# Nanobody design against a Clostridium DUF2922 protein

The target is a DUF2922 domain-containing protein from Clostridium, or possibly one domain of it.

Target sequence: MEYILSMTFVNQADSKTTLTISGVKPDISAEEVKALMELIVEKEFFLTSKGLLTNASAAQLTQREVTKFEIK

The site spans a helix, a neighbouring loop and strand residues, and the binder is a nanobody (VHH).

Starting design: DVQLVESGGGLVQPGGSLRLSCAASGFTSSIVLMGWFRQAPGKEREFIGAIFSNSREPYYAVSEKGRFTISRDNSKNTLYLQMNSLRPEDTAVYYCAAIGYRRGGGYTYYTDYWGQGTLVTVSS

Modelled complex:
Amino acid sequence: MEYILSMTFVNQADSKTTLTISGVKPDISAEEVKALMELIVEKEFFLTSKGLLTNASAAQLTQREVTKFEIK
Amino acid sequence: DVQLVESGGGLVQPGGSLRLSCAASGFTSSIVLMGWFRQAPGKEREFIGAIFSNSREPYYAVSEKGRFTISRDNSKNTLYLQMNSLRPEDTAVYYCAAIGYRRGGGYTYYTDYWGQGTLVTVSS
Repeated sequence: MEYILSMTFVNQADSKTTLTISGVKPDISAEEVKALMELIVEKEFFLTSKGLLTNASAAQLTQREVTKFEIK
Repeated sequence: DVQLVESGGGLVQPGGSLRLSCAASGFTSSIVLMGWFRQAPGKEREFIGAIFSNSREPYYAVSEKGRFTISRDNSKNTLYLQMNSLRPEDTAVYYCAAIGYRRGGGYTYYTDYWGQGTLVTVSS
């Protein structure tokens, strides 16, 4: 079972940028996600073609289960 | 706590290459994100690129495209910056940075960590 966090930010061009983390803990809270996103913005960790990230907009946690089939 | 130590800086001629290393130690399992920044004299710190700890693909600043490559050796907890086709304007102190989580008072919080920097000088 894998948990994928998608974090959507507003950039300086007033459009959206989404960054994705796989393998997050399954019980990550909304408050923890917001705190991470705010630190990413505050420390200017990302410069996109539309400028710096200016604020957090949305986040999504996706649970993914993978079943592999062996095919000869 | 996490400690970051950069190495590999030095003097290089224009057109040359350098590979910088950032060794992470301490509570490295708490690291969510590592990246590279640089600061030229008299200028603000500039983001170069970053990689999330469970991602295979780095994210690069739009301004960097094509000359720099970020890679990671998980067995050594080391982040690399391969810099090619260096120019005099790449002269700067290069910093490794990380965001990691900490737990305290019954909650989880995040903090940033920074290395001391390694100087890269590109000059004929």

Numbering is sequential along each chain. The target's loop presents Phe45, Phe46 and Leu47 to the nanobody's framework, CDR1 and CDR2. Target strand residues Met7, Leu19 and Ile21 meet CDR2, while the helical stretch from Glu32 to Lys43 faces CDR3.

All structures and binding effects are computed, not measured, and may be mistaken. Each variant is built on and compared with the reference, the best design so far, and its mutations carry forward only if it becomes the new reference.

## 1. Y59G/T111Y

In CDR2, Tyr59 rests against target Leu19 and Phe46, while Thr111 in CDR3 only grazes target Leu39. Carrying Y59G/T111Y, the binder is predicted to bind worse than the reference. No reliable bound model emerges. Glycine removes the ring that covers two hydrophobic residues, a plausible cost, but either mutation could be responsible.

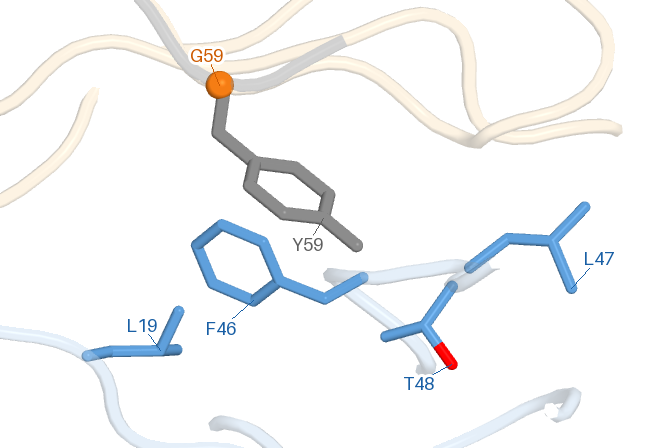
Y59G laid onto the earlier pose near target Leu19, Phe46 and Leu47, with the old side chain gray, the new one orange and target residues blue. Each close-up shows one of several predicted models, with close polar atoms joined by dashes; the text follows the consensus of the predictions, so the two can differ.

## 2. V32L/L33F

Both positions lie in CDR1, where Val32 brushes target Leu36 and Leu33 sits against target Phe45 and Phe46. With V32L/L33F, predicted binding is looser than the reference's. The binder cannot be placed with confidence. Both side chains grow, so crowding is a possible cause.

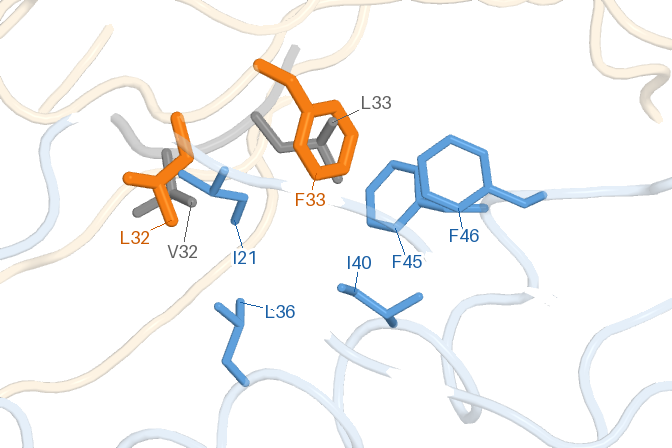
V32L/L33F with target Leu36, Ile40, Phe45 and Phe46.

## 3. A50L/F52H

In CDR2, Ala50 touches target Phe46, and Phe52 lies across target Met7, Leu19, Ile21 and Phe46. The A50L/F52H variant's affinity is estimated to be lower than that of the reference. Its contacts are uncertain. Histidine may be too polar for this hydrophobic patch, leucine may be too large, or both.

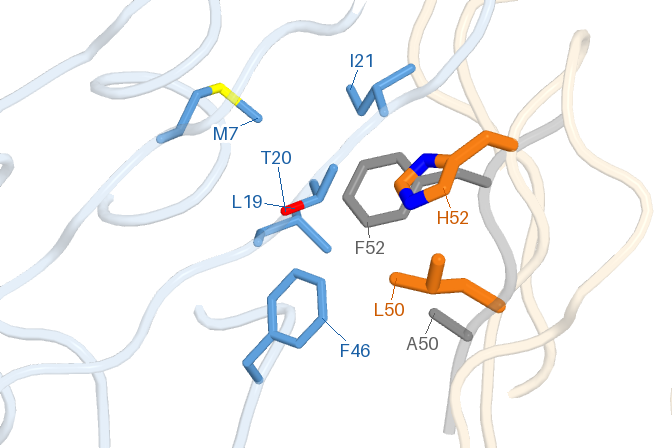
A50L/F52H with target Met7, Leu19, Ile21 and Phe46.

## 4. T111W

Thr111 in CDR3 makes only glancing contact with target Leu39. Variant T111W is modelled as a severely compromised binder, with no dependable pose. Even a peripheral position can be sensitive: the large indole may fit poorly beside the helix or alter the shape of CDR3.

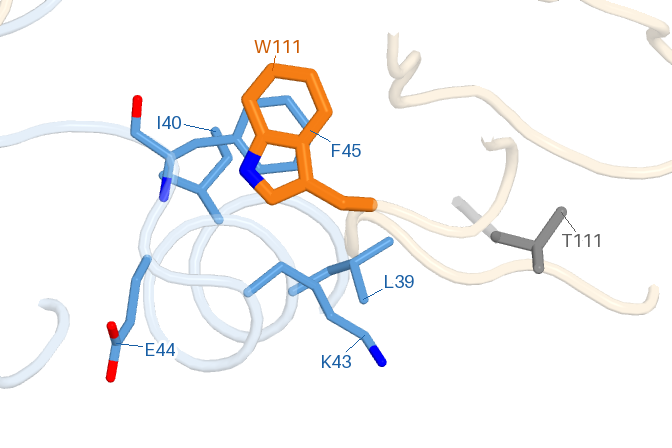
T111W laid onto the earlier pose, near target Leu39, Lys43 and Phe45.

## 5. I99L/Y110R

In CDR3, Ile99 nestles against target Leu39, Ile40 and Phe45, and Tyr110 lies along target Glu32, Ala35 and Leu36. Carrying I99L/Y110R, the binder is expected to bind far worse than the reference. No trustworthy complex results. Arginine might pair with a glutamate but may cover the helix less well than a ring, and the leucine could also contribute.

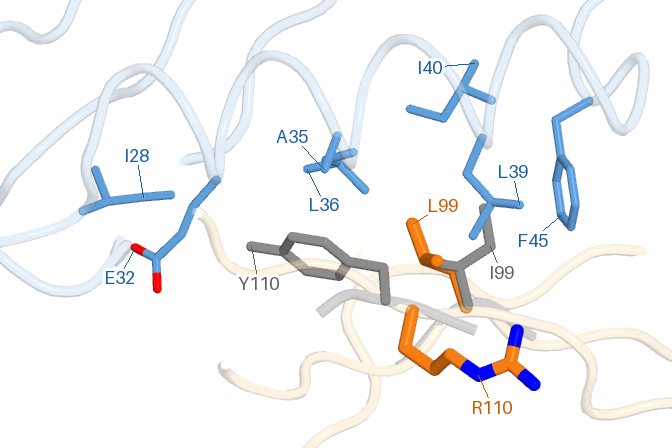
I99L/Y110R laid onto the earlier pose, near target Glu32, Leu36, Leu39 and Phe45.

## 6. E57N/Y59R

In CDR2, Glu57 has no persistent target contact, and Tyr59 leans on target Leu19 and Phe46. With E57N/Y59R, predicted binding is far tighter, and this variant becomes the reference.

Arg59 keeps both of the tyrosine's partners, and framework Val62 gains packing against target Leu47. Arginine's aliphatic stem and flat guanidinium can lie against nonpolar groups. The pair also makes the binder more positive, which may suit a target with nearby acidic residues. The contacts alone do not explain so large a gain, and neither mutation can be credited separately.

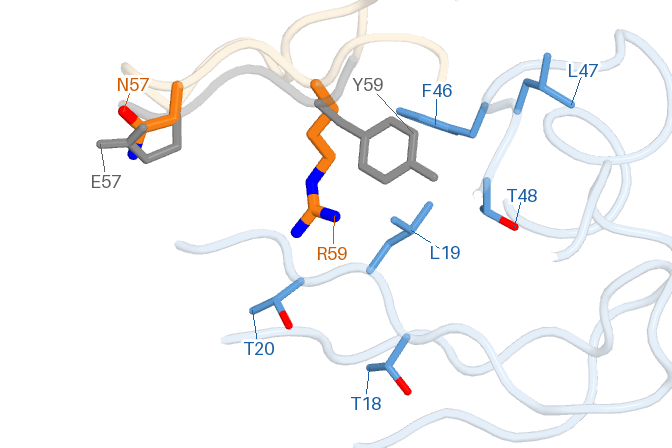
E57N/Y59R with target Thr18, Leu19, Phe46 and Leu47.

## 7. L33W/T111V

Leu33 in CDR1 contacts target Phe45 and Phe46, while Thr111 in CDR3 just reaches target Leu39. The L33W/T111V variant's affinity is estimated to be far lower than that of the reference. Its placement is unresolved. Valine is close to threonine in size, so tryptophan crowding the target's rings is the likelier, though unproven, cause.

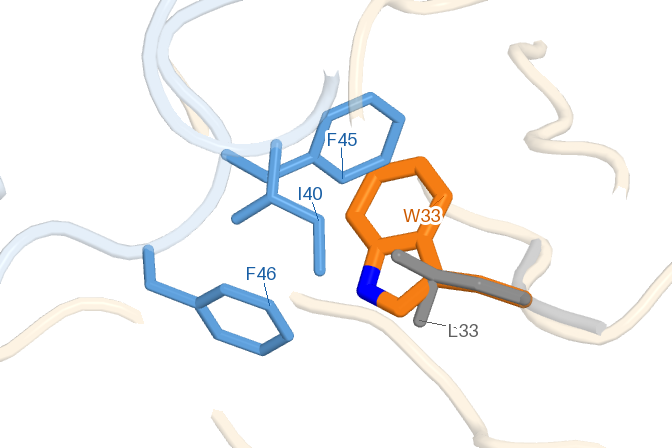
L33W laid onto the earlier pose, near target Ile40, Phe45 and Phe46.

## 8. L33F/R59V

Binder Leu33 and Arg59 both touch target Phe46, and also meet target Phe45 and Leu19, respectively. Variant L33F/R59V is predicted to be a much weaker binder than the reference. There is no reliable pose to inspect. Phenylalanine may overfill one spot while valine falls short at the other and removes a positive charge.

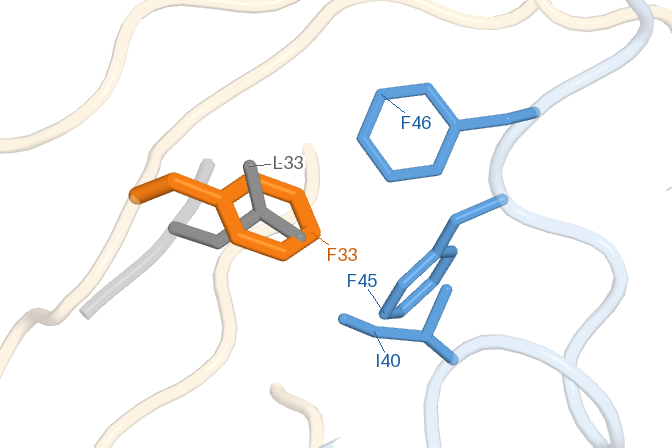
L33F with target Ile40, Phe45 and Phe46.

## 9. T108P

Thr108 in CDR3 hydrogen-bonds to target Lys25 and Glu32, and also engages that glutamate through packing and a backbone hydrogen bond. Carrying T108P, the binder is predicted to bind better and becomes the reference, retaining E57N/Y59R.

Pro108 gives up those bonds and only skims target Ala35. However, binder Tyr109 now settles onto target Glu31, Glu32 and Ala35, and binder Arg103 no longer sits near the like-charged target Lys25. Proline restricts the backbone and probably reshapes the loop, trading hydrogen bonds for aromatic packing and less repulsion.

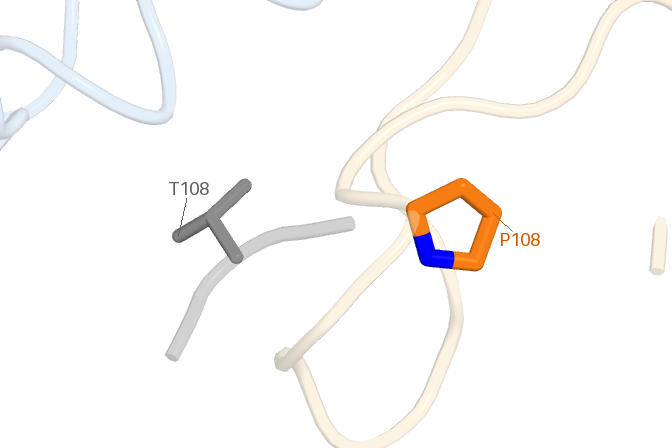
T108P with the old binder laid onto the new pose and no target residue near enough to draw.

## 10. D112E

Asp112 in CDR3 touches target Leu39 and Lys43 and forms a salt bridge with the lysine. With D112E, computed binding is looser than the reference's. Glu112 keeps its interactions with the lysine but loses the leucine, while binder Tyr110 gains a hydrogen bond to the backbone of target Glu32. The shorter acid seems better sized to pair and pack at once.

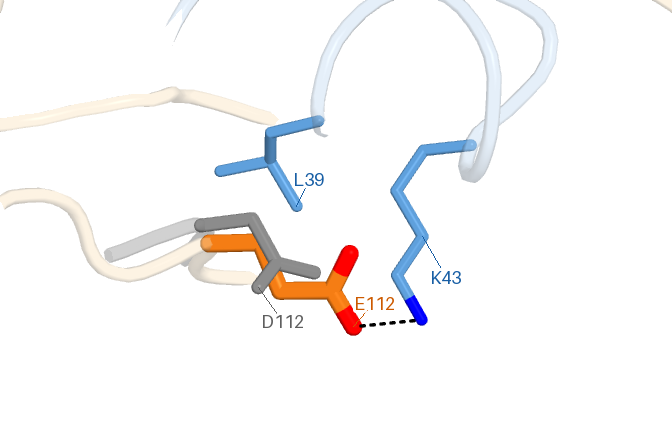
D112E with target Leu39 and Lys43.

## 11. L33F/A50Y

Binder Leu33 now contacts target Ile40, Phe45 and Phe46, and binder Ala50 touches the same two rings. The L33F/A50Y variant's affinity is estimated to be far below the reference's. No convincing complex is found. Two extra aromatic rings probably take up space that the target's phenylalanines need.

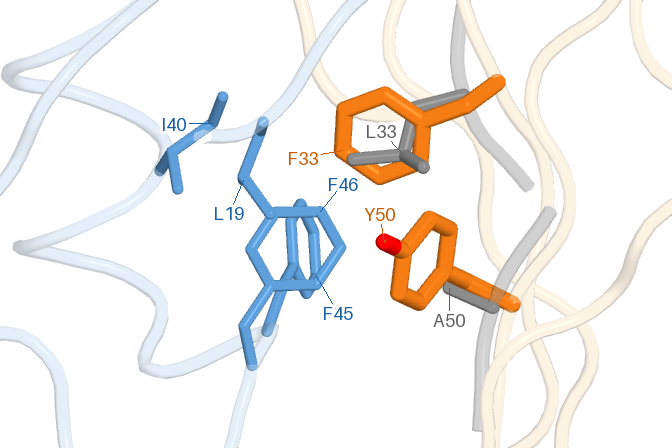
L33F/A50Y with target Leu19, Ile40, Phe45 and Phe46.

## 12. A50W

The methyl group of Ala50 in CDR2 sits against target Phe45 and Phe46. Variant A50W is modelled as a far poorer binder than the reference. Although its pose is uncertain, this single mutation suggests that alanine is useful because it leaves room for the target's rings.

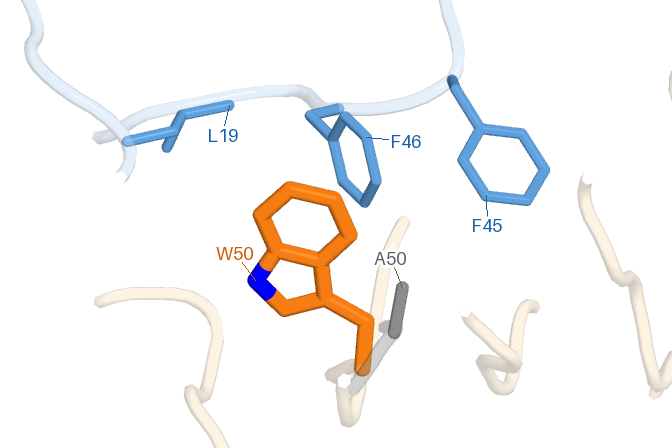
A50W with target Leu19, Phe45 and Phe46.

## 13. N54S/Y109K

Asn54 in CDR2 hydrogen-bonds to the backbone of target Ser22, and Tyr109 in CDR3 covers target Glu31, Glu32 and Ala35. Carrying N54S/Y109K, the binder is expected to bind worse than the reference.

Ser54 preserves the bond and adds packing with the same serine, but Lys109 finds no lasting partner despite the nearby glutamates. Binder Leu33 and Tyr110 also lose target Ile40 and Ala35, respectively. Losing the ring is the likelier cause, though it is not tested alone.

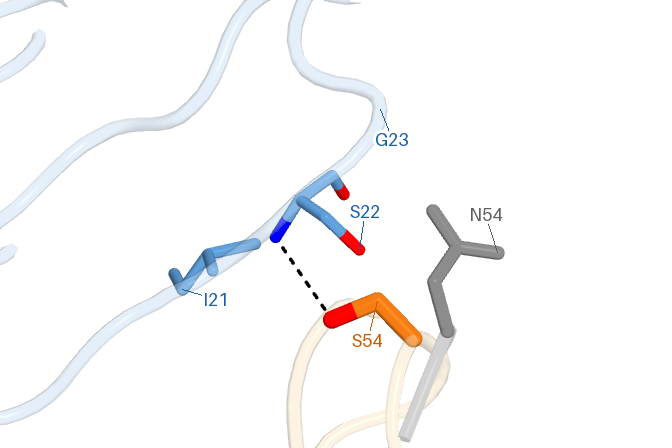
N54S with target Ile21, Ser22 and Gly23.

## 14. Y101W/Y110I

In CDR3, Tyr101 rests on target Lys25, and Tyr110 on target Glu32, Ala35 and Leu36. With Y101W/Y110I, predicted binding is on par with the reference, which stays unchanged.

Trp101 meets target Glu32, Ile110 covers target Ala35, Leu36 and Leu39, and binder Val32 gains packing with target Leu36. Meanwhile, binder Ala50 loses target Phe45, and binder Tyr109 loses both target glutamates. The gains and losses appear to cancel.

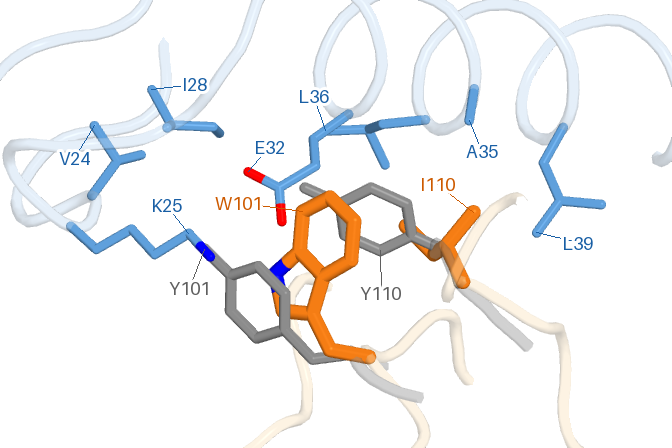
Y101W/Y110I with target Lys25, Glu32, Ala35, Leu36 and Leu39.

## 15. P108G/D112P

In CDR3, Pro108 lightly contacts target Ala35, while Asp112 touches target Leu39 and pairs with target Lys43. The P108G/D112P variant's affinity is estimated to be far lower than that of the reference. Its bound arrangement is unclear. Proline cannot form the salt bridge, and both mutations change backbone flexibility, which may distort the loop.

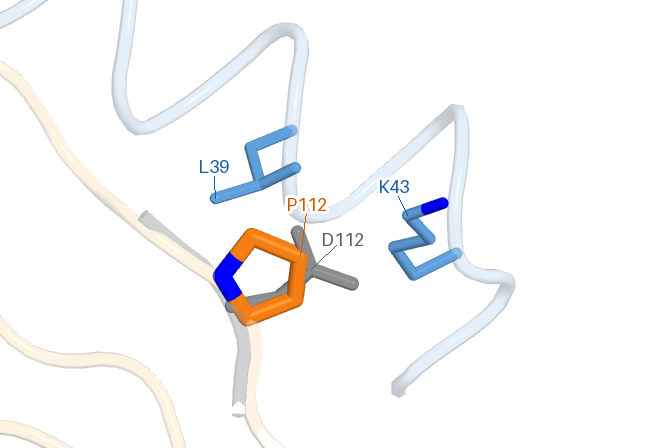
D112P with target Leu39 and Lys43.

## 16. I99L

Ile99 in CDR3 bridges the target's helix and loop, touching Leu39, Ile40 and Phe45. Variant I99L is predicted to be a weaker binder than the reference. Leu99 keeps all three partners, but binder Asp112 loses target Leu39. Moving the side chain's branch point may disturb the local fit.

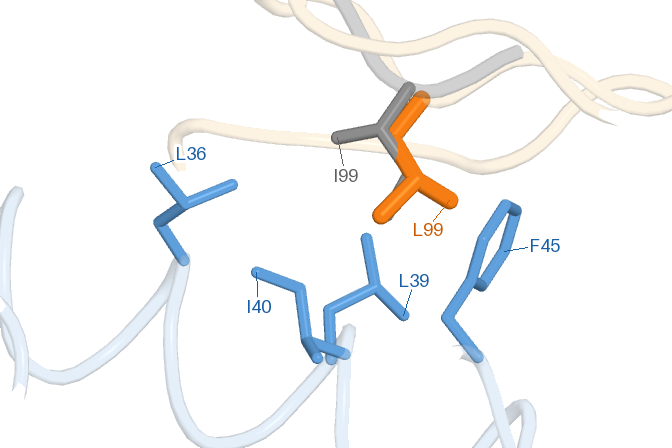
I99L with target Leu36, Leu39, Ile40 and Phe45.

## Final design

The best design overall carries E57N/Y59R/T108P, from variants 6 and 9. It is predicted to bind far better than the starting design, and its interface is modelled with confidence.

Final sequence: DVQLVESGGGLVQPGGSLRLSCAASGFTSSIVLMGWFRQAPGKEREFIGAIFSNSRNPRYAVSEKGRFTISRDNSKNTLYLQMNSLRPEDTAVYYCAAIGYRRGGGYPYYTDYWGQGTLVTVSS

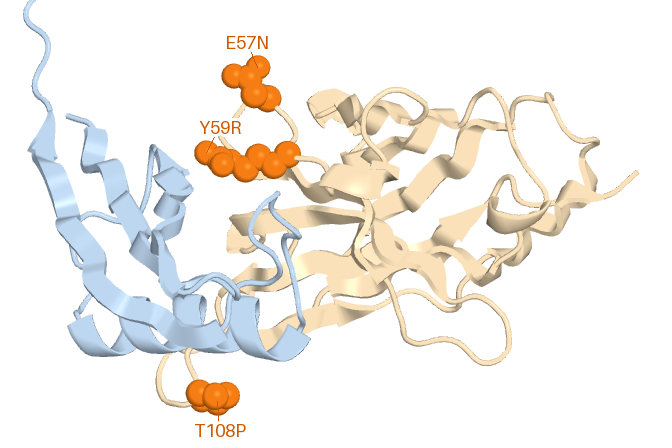
The final complex, with the target pale blue, the binder pale orange and the E57N/Y59R/T108P side chains as orange spheres.

## What this target wants from a binder

The predictions favor a close-fitting hydrophobic cradle around target Phe45, Phe46 and Leu47. The binder builds it from framework Phe37, Phe47, Ala61 and Val62, aliphatic Leu33, small Ala50 and beta-branched Ile99. Its aromatic Phe52 extends the surface onto the strand residues, where a small polar side chain at binder position 54 bonds to the backbone of target Ser22. The long, positive Arg59 is favored together with neutral Asn57.

Along the helix, the predictions favor binder Pro108 followed by aromatic Tyr109. Binder position 110 appears to need nonpolar surface, from tyrosine or, alongside Trp101, isoleucine. The binder's short, acidic Asp112 suits target Lys43 and Leu39.

The clearest things to avoid in the binder are tryptophan at 50 or 111 and even the conservative I99L and D112E. Paired mutations also argue, less directly, against aromatics at 33, histidine at 52, short side chains at 59, positive residues at 109 or 110, and proline at 112.